The target is a non-heme iron oxygenase ferredoxin subunit from Chloroflexota, possibly just one domain of it.

Target sequence: MTFVSVASVHNVPAGSAVQVVVNGQQIGLFNCAGTIYATDNICTHAYAELHEGTIDADDCSIECPLHGARFDLATGRALSLPAIMPVQIYAVRIEGDDIQVAL

Starting nanobody, numbered sequentially along the chain: EVQLVESGGGLVQAGGSLRLSCAASGSTFSINNNRWYRQAPGKQRELVASIMIGGETGYVDSVKGRFTISRDNAENTLYLQMNSLKPEDTAVYYCWDWDYFNDRRNYWGQGTQVTVSS

Here is the predicted structure of the unmutated complex.
Amino acid sequence: MTFVSVASVHNVPAGSAVQVVVNGQQIGLFNCAGTIYATDNICTHAYAELHEGTIDADDCSIECPLHGARFDLATGRALSLPAIMPVQIYAVRIEGDDIQVAL
Amino acid sequence: EVQLVESGGGLVQAGGSLRLSCAASGSTFSINNNRWYRQAPGKQRELVASIMIGGETGYVDSVKGRFTISRDNAENTLYLQMNSLKPEDTAVYYCWDWDYFNDRRNYWGQGTQVTVSS
């Protein structure tokens, strides 16, 4: 497991999400109330990009934009149908302004 | 240990077809999400197609209508049917497996070369 630099914190303000591509893998970065989470950006129910969905700041979940499946950003666990399978999560480390994810 | 072995690559003329296979051991595809990726010379690896645990499929725009991802659960094998091949489809194609229920890891195959000549 090796941390790699993927983005600046300035590119992911609170309430926002972006996709980064690392070695061909699409990873979503989500800023929920100042905490940055990293997940596989592809919804486990259907081909949709999670960073295009809606972050719920109350429970730090992400809602898939296609069918409304929700996932917990801290654990990747599927919170609502139609998703059953969780999304893969990645550890995040912030050094200065540098967002790093463990791959 | 999960092992993924791709086969079916080769040299084909533009407009032709190939069927790629990915056989798995140590993983059960019917309860996983699977993908095909490809990497052209000098380029980053890119997603080509995905199939979800429930059978829903997805494709990148450049291959829609030409490529079909499928899975045979009885043979534990992932397929990519590639039709109307173009020279820009030339790449090493990789099988990918998200093996959540066993060890929460994704796995890559060794790759199979597809070369499309004009």
């Amino acid at each position: 497991m090796t941390f790699v630099s993927v983005a600046s914190v300035h590119n992911v303000p609170a309430g926002s999400a972006v996709q980064v591509v690392v070695n061909g893998q699409q990873i979503g970065l989500f800023n929920c109330a100042g905490t940055i989470y990293a997940t596989d950006n592809i919804c486990t129910h259907a081909y949709a990009e999670l960073h295009e969905g809606t972050i719920d700041a109350d429970d730090c979940s992400i809602e898939c934009p296609l069918h409304g499946a929700r996932f917990d950003l801290a654990t990747g666990r599927a919170l609502s149908l139609p998703a059953i399978m969780p999304v893969q999560i990645y550890a995040v480390r912030i050094e200065g302004d540098d967002i790093q994810v463990a791959l | 240990e999960v092992q993924l072995v791709e086969s079916g690559g080769g040299l084909v003329q533009a407009g032709g077809s190939l069927r790629l296979s990915c056989a798995a051991s140590g993983s059960t595809f019917s309860i996983n999400n699977n993908r095909w990726y490809r990497q052209a010379p000098g380029k980053q690896r890119e997603l080509v197609a995905s199939i979800m645990i429930g059978g829903e499929t997805g494709y990148v725009d450049s291959v829609k209508g030409r490529f079909t991802i499928s899975r045979d659960n009885a043979e534990n094998t992932l397929y990519l049917q590639m039709n109307s091949l173009k020279p820009e489809d030339t790449a090493v194609y990789y099988c990918w497996d998200w093996d959540y229920f066993n060890d929460r890891r994704n796995y890559w195959g060794q790759g199979t070369q597809v070369t499309v000549s004009s």

All structures and effects on binding described here come from a structure prediction model, and none from a laboratory measurement.

The first design puts tyrosine in place of Arg35 in the binder's CDR1, where the arginine forms a salt bridge with the target's Asp40 and rests against its Ile42. The result is a predicted loss. The model cannot place the variant with confidence, probably because a neutral ring cannot replace the charge pairing with the aspartate. The starting design remains the incumbent, meaning the best so far.

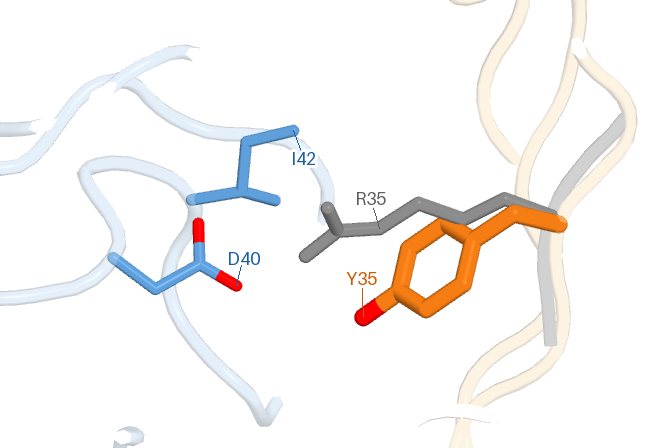
Tyrosine in place of Arg35, laid onto the earlier pose near the target's Asp40 and Ile42, with the old side chain gray, the new one orange and target residues blue. Only one of the repeated predictions is pictured each time, with dashes for its possible hydrogen bonds; only those that persist from model to model count as bonds in the text.

Next comes leucine in place of Met52 in CDR2. The methionine lies along the target loop formed by Thr44, His45 and Ala46. This design is less likely to bind, by the model, and has no reliable pose. Leucine is also hydrophobic, but being shorter and branched, it may cover the loop less well.

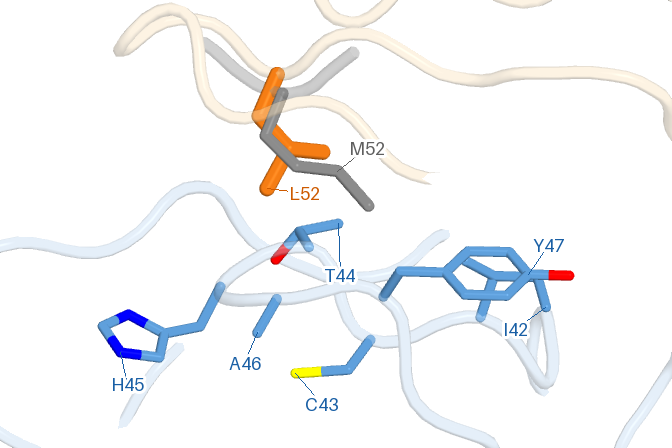
Leucine in place of Met52, beside target residues Ile42 through Tyr47.

The binder's Asn33, in CDR1, hydrogen-bonds to the backbone of the target's Thr44 and touches its Met85. Leucine in place of Asn33 is predicted to diminish binding. No trustworthy complex emerges. The two side chains are similar in size, so the likely problem is that leucine has no polar group to offer the backbone.

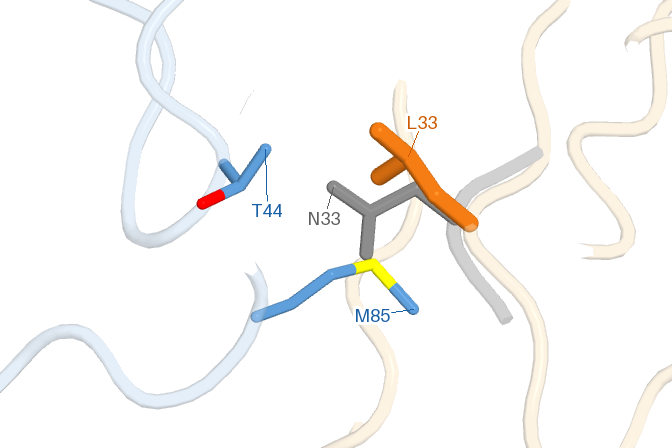
Leucine in place of Asn33, with the target's Thr44 and Met85.

One design combines phenylalanine in place of Met52, which covers the target's Thr44 to Ala46, with methionine in place of Phe101, a CDR3 residue with no consistent target contact. The pair gives a predicted gain and becomes the incumbent. Phe52 keeps the old contacts and extends to the target's Ile42 and Tyr47, while Met101 still has no regular partner. The broad ring looks like the source of the gain, though this design alone cannot separate the changes.

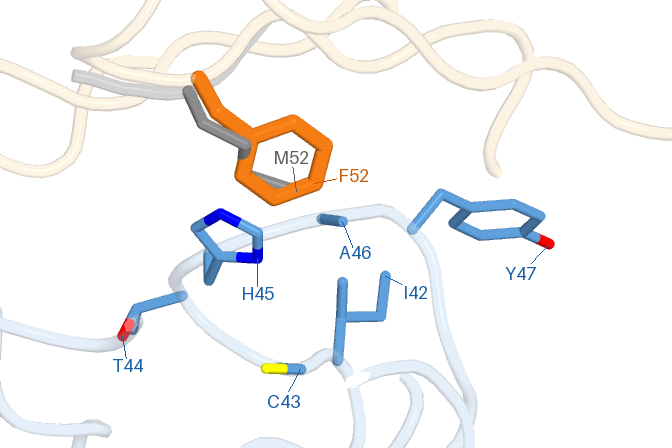
Phenylalanine in place of Met52, with the target loop from Ile42 to Tyr47.

Lysine in place of Asn106 alters a CDR3 residue that hydrogen-bonds to the target's Gln88. The model rates this design less likely to bind and settles on no dependable pose. Lysine can donate hydrogen bonds too, but its extra length and positive charge may fit poorly where a short amide served.

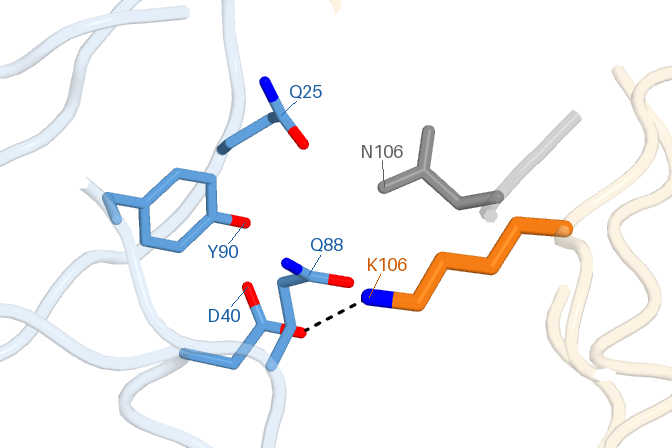
Lysine in place of Asn106, near the target's Gln25, Asp40, Gln88 and Tyr90.

In CDR2, the binder's Ser50 only grazes the target's Tyr47. Methionine in place of Ser50 is predicted to boost binding, and the incumbent now carries it along with Phe52 and Met101. The longer side chain settles against both Ile42 and Tyr47 of the target, plausibly filling hydrophobic space that serine left empty. Elsewhere, the binder's Asn106 gains a hydrogen bond to the target's Gln25, and its Trp98 loses one to the backbone of the target's Pro86.

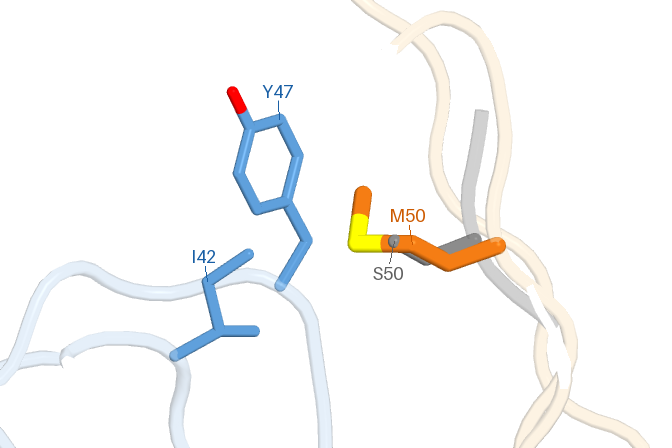
Methionine in place of Ser50, with the target's Ile42 and Tyr47.

Two CDR2 changes come together: valine in place of Phe52, which spans the target's Ile42 and Thr44 to Tyr47, and valine in place of Gly58, which brushes the target's Tyr47. A large predicted loss follows, with no credible pose. Valine is probably too small to stand in for the ring, but added bulk at the binder's position 58 could also contribute.

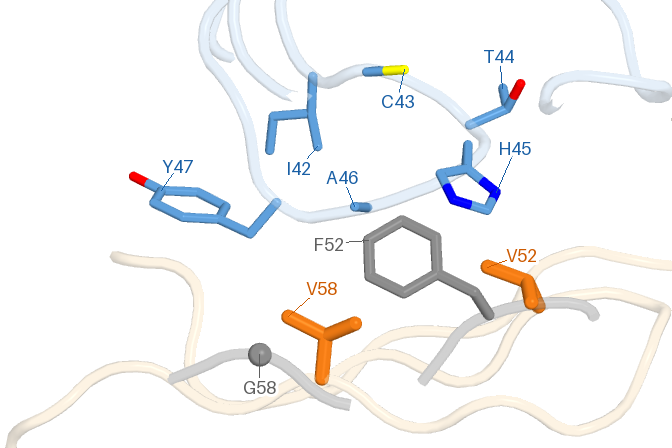
Valine in place of Phe52 and of Gly58, with target residues Ile42 through Tyr47.

Leucine in place of Phe52 tests the same loop contact with a single change. By the model, the design is far less likely to bind. Leu52 reaches only the target's Thr44 and His45. The binder's Asn33 also loses its backbone hydrogen bond, and its Tyr100 leaves the target's Met85. The binder's Trp98 picks up the target's Pro86 and Val87, apparently without compensating. The ring may help seat neighboring residues as well as covering the loop.

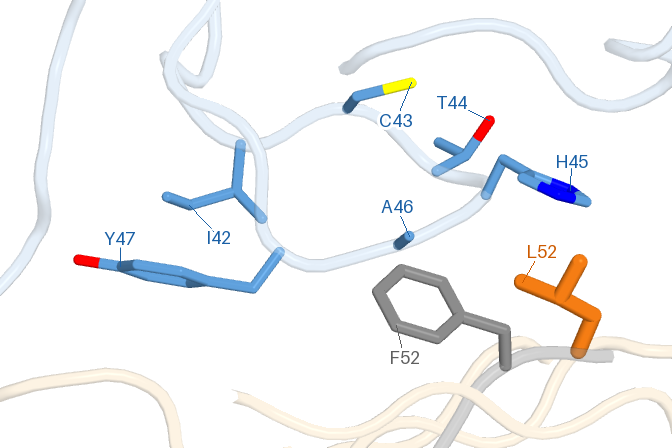
Leucine in place of Phe52, against the target's Ile42 to Tyr47 stretch.

Methionine in place of Phe52 returns the original residue to that loop. This is a predicted loss, though a milder one than with leucine. Met52 holds the target's Thr44, His45 and Ala46 but gives up Ile42 and Tyr47, while the binder's Trp98 adds contacts with the target's Met85 to Val87. Since Met101 stays put, this comparison shows that the model favors phenylalanine in its own right, probably for its wider coverage.

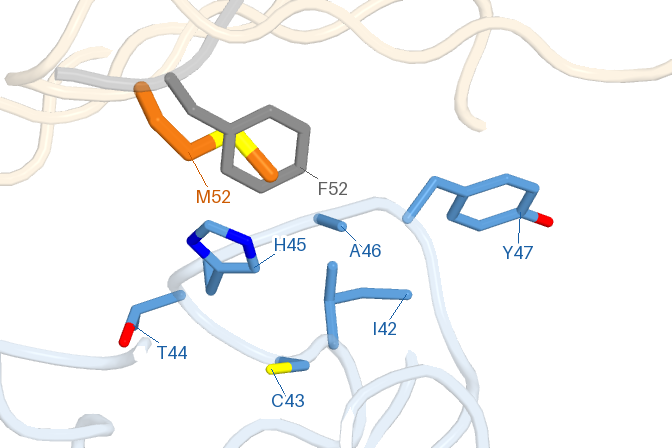
Methionine in place of Phe52, alongside the target's Ile42 through Tyr47.

Another design pairs tyrosine in place of Arg35, the salt-bridge partner of the target's Asp40, with glutamine in place of Trp98, a CDR3 residue lying against the target's Gln88. Together they are predicted to diminish binding sharply. The model finds no convincing arrangement. Tyr35 was unfavorable alone, and removing a large ring may add to the damage, but the glutamine's share is unknown.

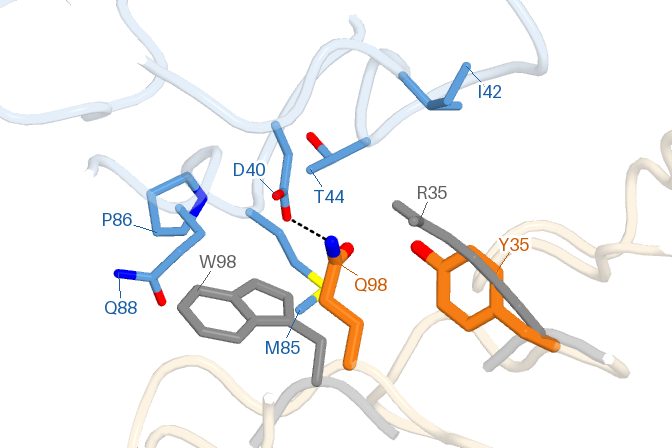
Glutamine in place of Trp98 and tyrosine in place of Arg35, near the target's Asp40, Ile42, Met85 and Gln88.

Isoleucine in place of Phe52, on the target's Ile42 to Tyr47 loop, is tried with alanine in place of Tyr100, which leans from CDR3 onto the target's Met85 and Pro86. The outcome is a large predicted loss. Ile52 just skims the target's Thr44 and His45, Ala100 keeps only Pro86, and the binder's Asn33 loses its backbone bond. New contacts form from the binder's Val60 and Trp98 to the target's Tyr47 and Val87, respectively. The resemblance to the Leu52 design points toward the missing phenylalanine, although alanine's effect is not isolated.

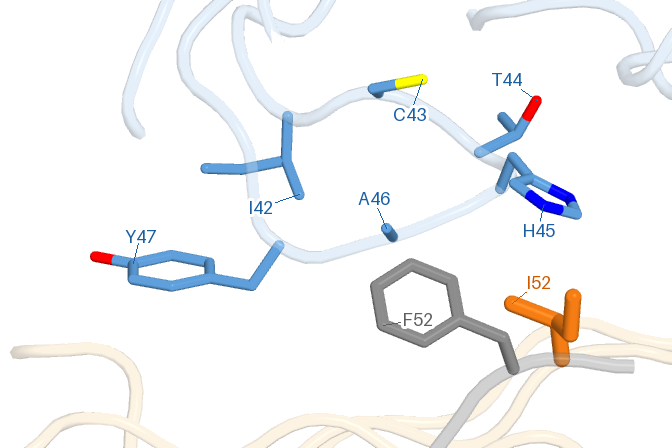
Isoleucine in place of Phe52, with target residues Ile42 through Tyr47.

The following design also has isoleucine in place of Phe52 at that loop, now with tyrosine in place of Asn32, a CDR1 residue in faint contact with the target's Met85. It is less likely to bind than the incumbent, by the model. Tyr32 sits against Met85, but Ile52 covers only the target's Thr44 and His45, and the binder's Asn33 again loses its bond. The binder's Trp98 gains the target's Pro86 and Val87, and its Asn106 bonds to the target's Tyr90. These additions may soften the cost of losing the phenylalanine.

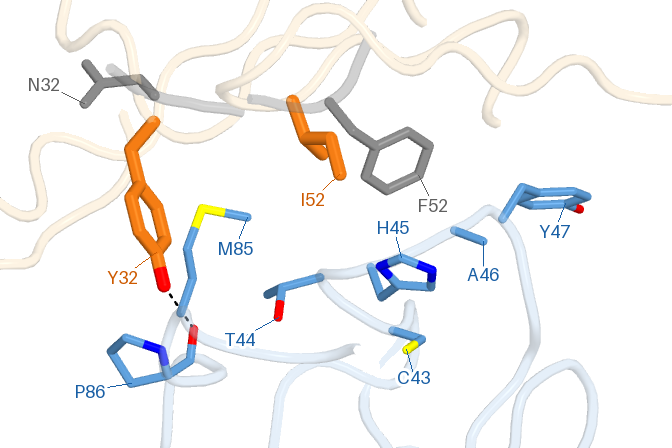
Isoleucine in place of Phe52 and tyrosine in place of Asn32, near the target's Thr44, His45, Met85 and Pro86.

Glycine in place of Tyr100 removes the side chain that rests on the target's Met85 and Pro86. This brings a large predicted gain, and Gly100 joins the incumbent. The glycine itself hardly meets the target, but the binder's Trp98 now contacts Met85 and regains its hydrogen bond to the Pro86 backbone. The binder's Met101 also reaches Met85, while its Asn106 loses the bond to the target's Gln25. Less bulk or more backbone freedom probably lets CDR3 fit better, so a residue that touches the target can still be holding its neighbors back.

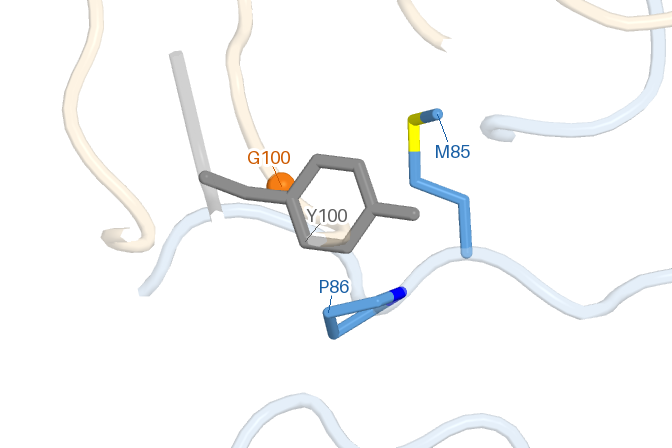
Glycine in place of Tyr100, with the target's Met85 and Pro86.

Phenylalanine in place of Trp96 comes with valine in place of Met101, both in CDR3. The tryptophan lightly touches the target's Gln25, Asp40 and Gln88, and the methionine lies on its Met85. The model makes this design much less likely to bind. Phe96 has no lasting target contact, and Val101 scarcely reaches Met85. Both replacements are smaller and may leave gaps, but either could account for most of the loss.

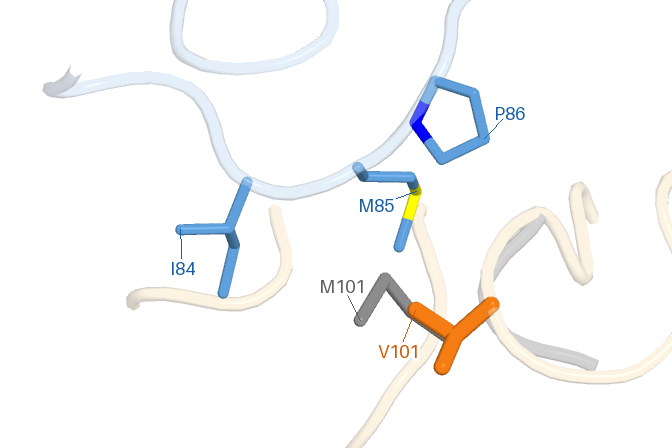
Valine in place of Met101, near the target's Ile84, Met85 and Pro86.

The binder's Trp98 now contacts the target's Met85, Val87 and Gln88 and hydrogen-bonds to the backbone of its Pro86. Tyrosine in place of Trp98 is predicted to diminish binding. Tyr98 retains most of this and even adds a hydrogen bond to the Gln88 backbone, but it loses Val87. The broader surface of tryptophan seems to be worth more than the extra bond.

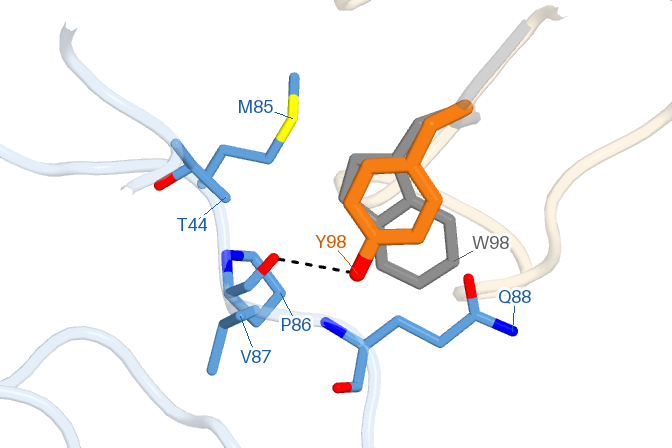
Tyrosine in place of Trp98, with the target's Thr44 and Met85 through Gln88.

Glutamate in place of Ile31 puts a charge on a CDR1 position with only glancing contact to the target's Met85. Predicted binding is essentially unchanged, and the incumbent stays. Glu31 is just as marginal a contact, suggesting that this side chain sits at the rim, where a charge can remain in water.

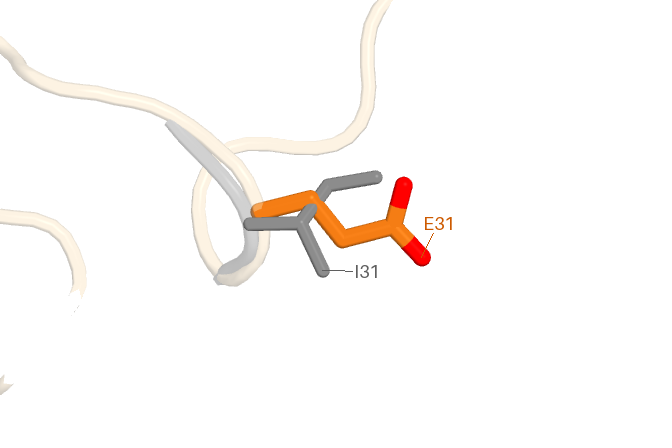
Glutamate in place of Ile31, with no target residue close enough to draw.

Glycine in place of Asn102 trims a CDR3 residue that makes no regular contact with the target. The model sees about the same likelihood of binding, so the change is not kept. Gly102 also stays clear of the target, and extra flexibility here has no evident benefit.

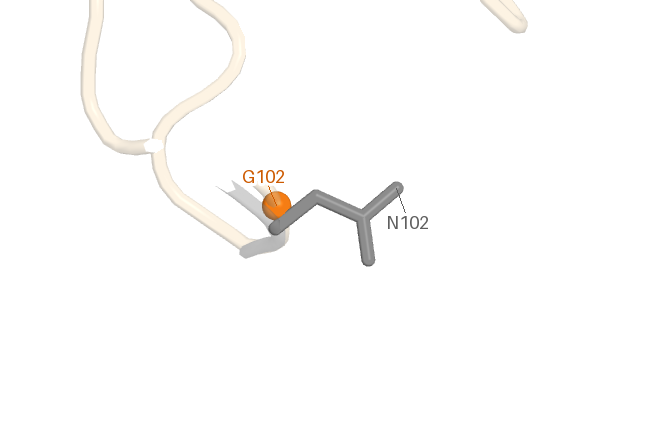
Glycine in place of Asn102, with no target residue near enough to show.

Tyrosine in place of Phe52 adds a hydroxyl to the ring covering the target's Ile42 to Tyr47 loop, while phenylalanine in place of Tyr59 removes one from a CDR2 residue that grazes the target's Tyr47. The combination is a large predicted loss. Tyr52 hydrogen-bonds to the backbone of the target's Cys43, Ala46 and Tyr47, but no longer packs against Ile42 or Tyr47, and the binder's Met50 loses Ile42 too. Phe59 keeps its light contact. The hydroxyl may pull the ring away from its hydrophobic partners, though an effect of Phe59 cannot be excluded.

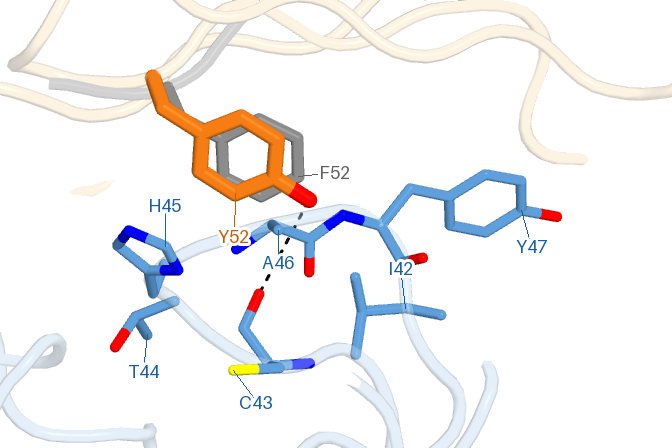
Tyrosine in place of Phe52, with the target loop from Ile42 through Tyr47.

Isoleucine in place of Met50 changes the side chain nestled against the target's Ile42 and Tyr47. Binding is predicted to diminish. Ile50 touches both of the same residues, and the binder's framework Leu47 gains contact with the target's Tyr47, so the contacts do not explain the loss. The unbranched methionine may simply fit more comfortably.

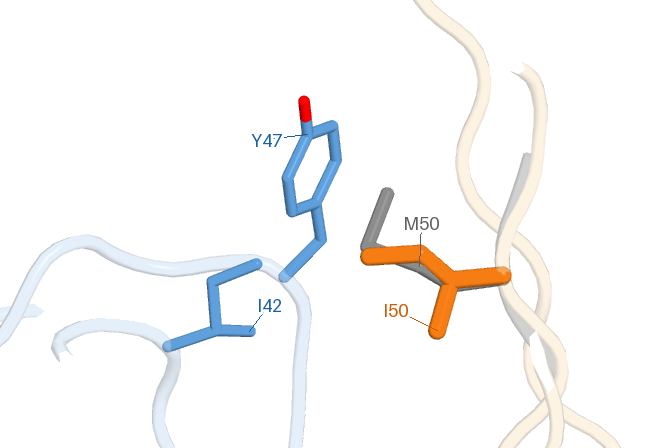
Isoleucine in place of Met50, with the target's Ile42 and Tyr47.

The best design overall is the one that introduced Gly100. It differs from the start at Met50, Phe52, Gly100 and Met101, has a confidently modelled interface, and represents a large predicted gain.

Final sequence: EVQLVESGGGLVQAGGSLRLSCAASGSTFSINNNRWYRQAPGKQRELVAMIFIGGETGYVDSVKGRFTISRDNAENTLYLQMNSLKPEDTAVYYCWDWDGMNDRRNYWGQGTQVTVSS

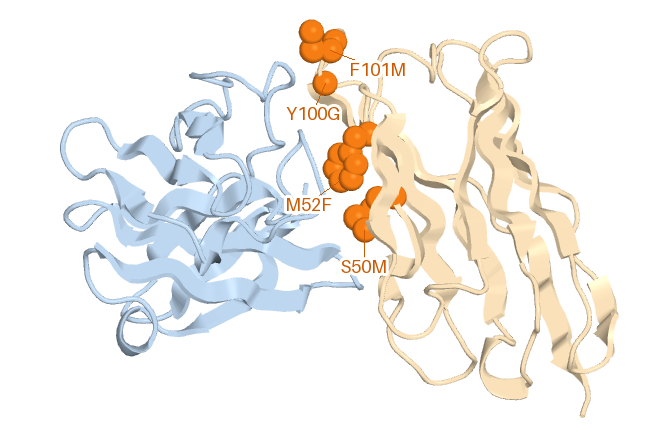
The whole final complex, with the target pale blue, the binder pale orange and the side chains that differ from the start as orange spheres.

For this target, the predictions favor hydrophobic coverage of two patches, supported by well-placed polar contacts. On the target's Ile42 to Tyr47 loop, they favor a broad, nonpolar phenylalanine at binder position 52 and a long, flexible methionine at 50. On its Met85 to Gln88 stretch, they favor tryptophan at binder position 98 and glycine at 100, with the binder's Met101 and Ile53 also resting on Met85.

The polar contacts to keep are the binder's positively charged Arg35 with the target's Asp40, and the short amides of Asn33 and Asn106 with the target's Thr44 backbone and Gln88, respectively. The binder's Arg104 also bonds to the target's Thr75 backbone and contacts Pro86, and its Trp108 lies against the target's Gln25, but neither was varied. Binder positions 31 and 102 tolerate the changes tried.

The predictions argue against aliphatic side chains at binder position 52, isoleucine at 50, tyrosine at 100, and shrinking Trp96 and Met101 together. They also discourage trading hydrophobic coverage for extra hydrogen bonds, since the designs with tyrosine at 52 or 98 both gain such bonds and are both less likely to bind, by the model.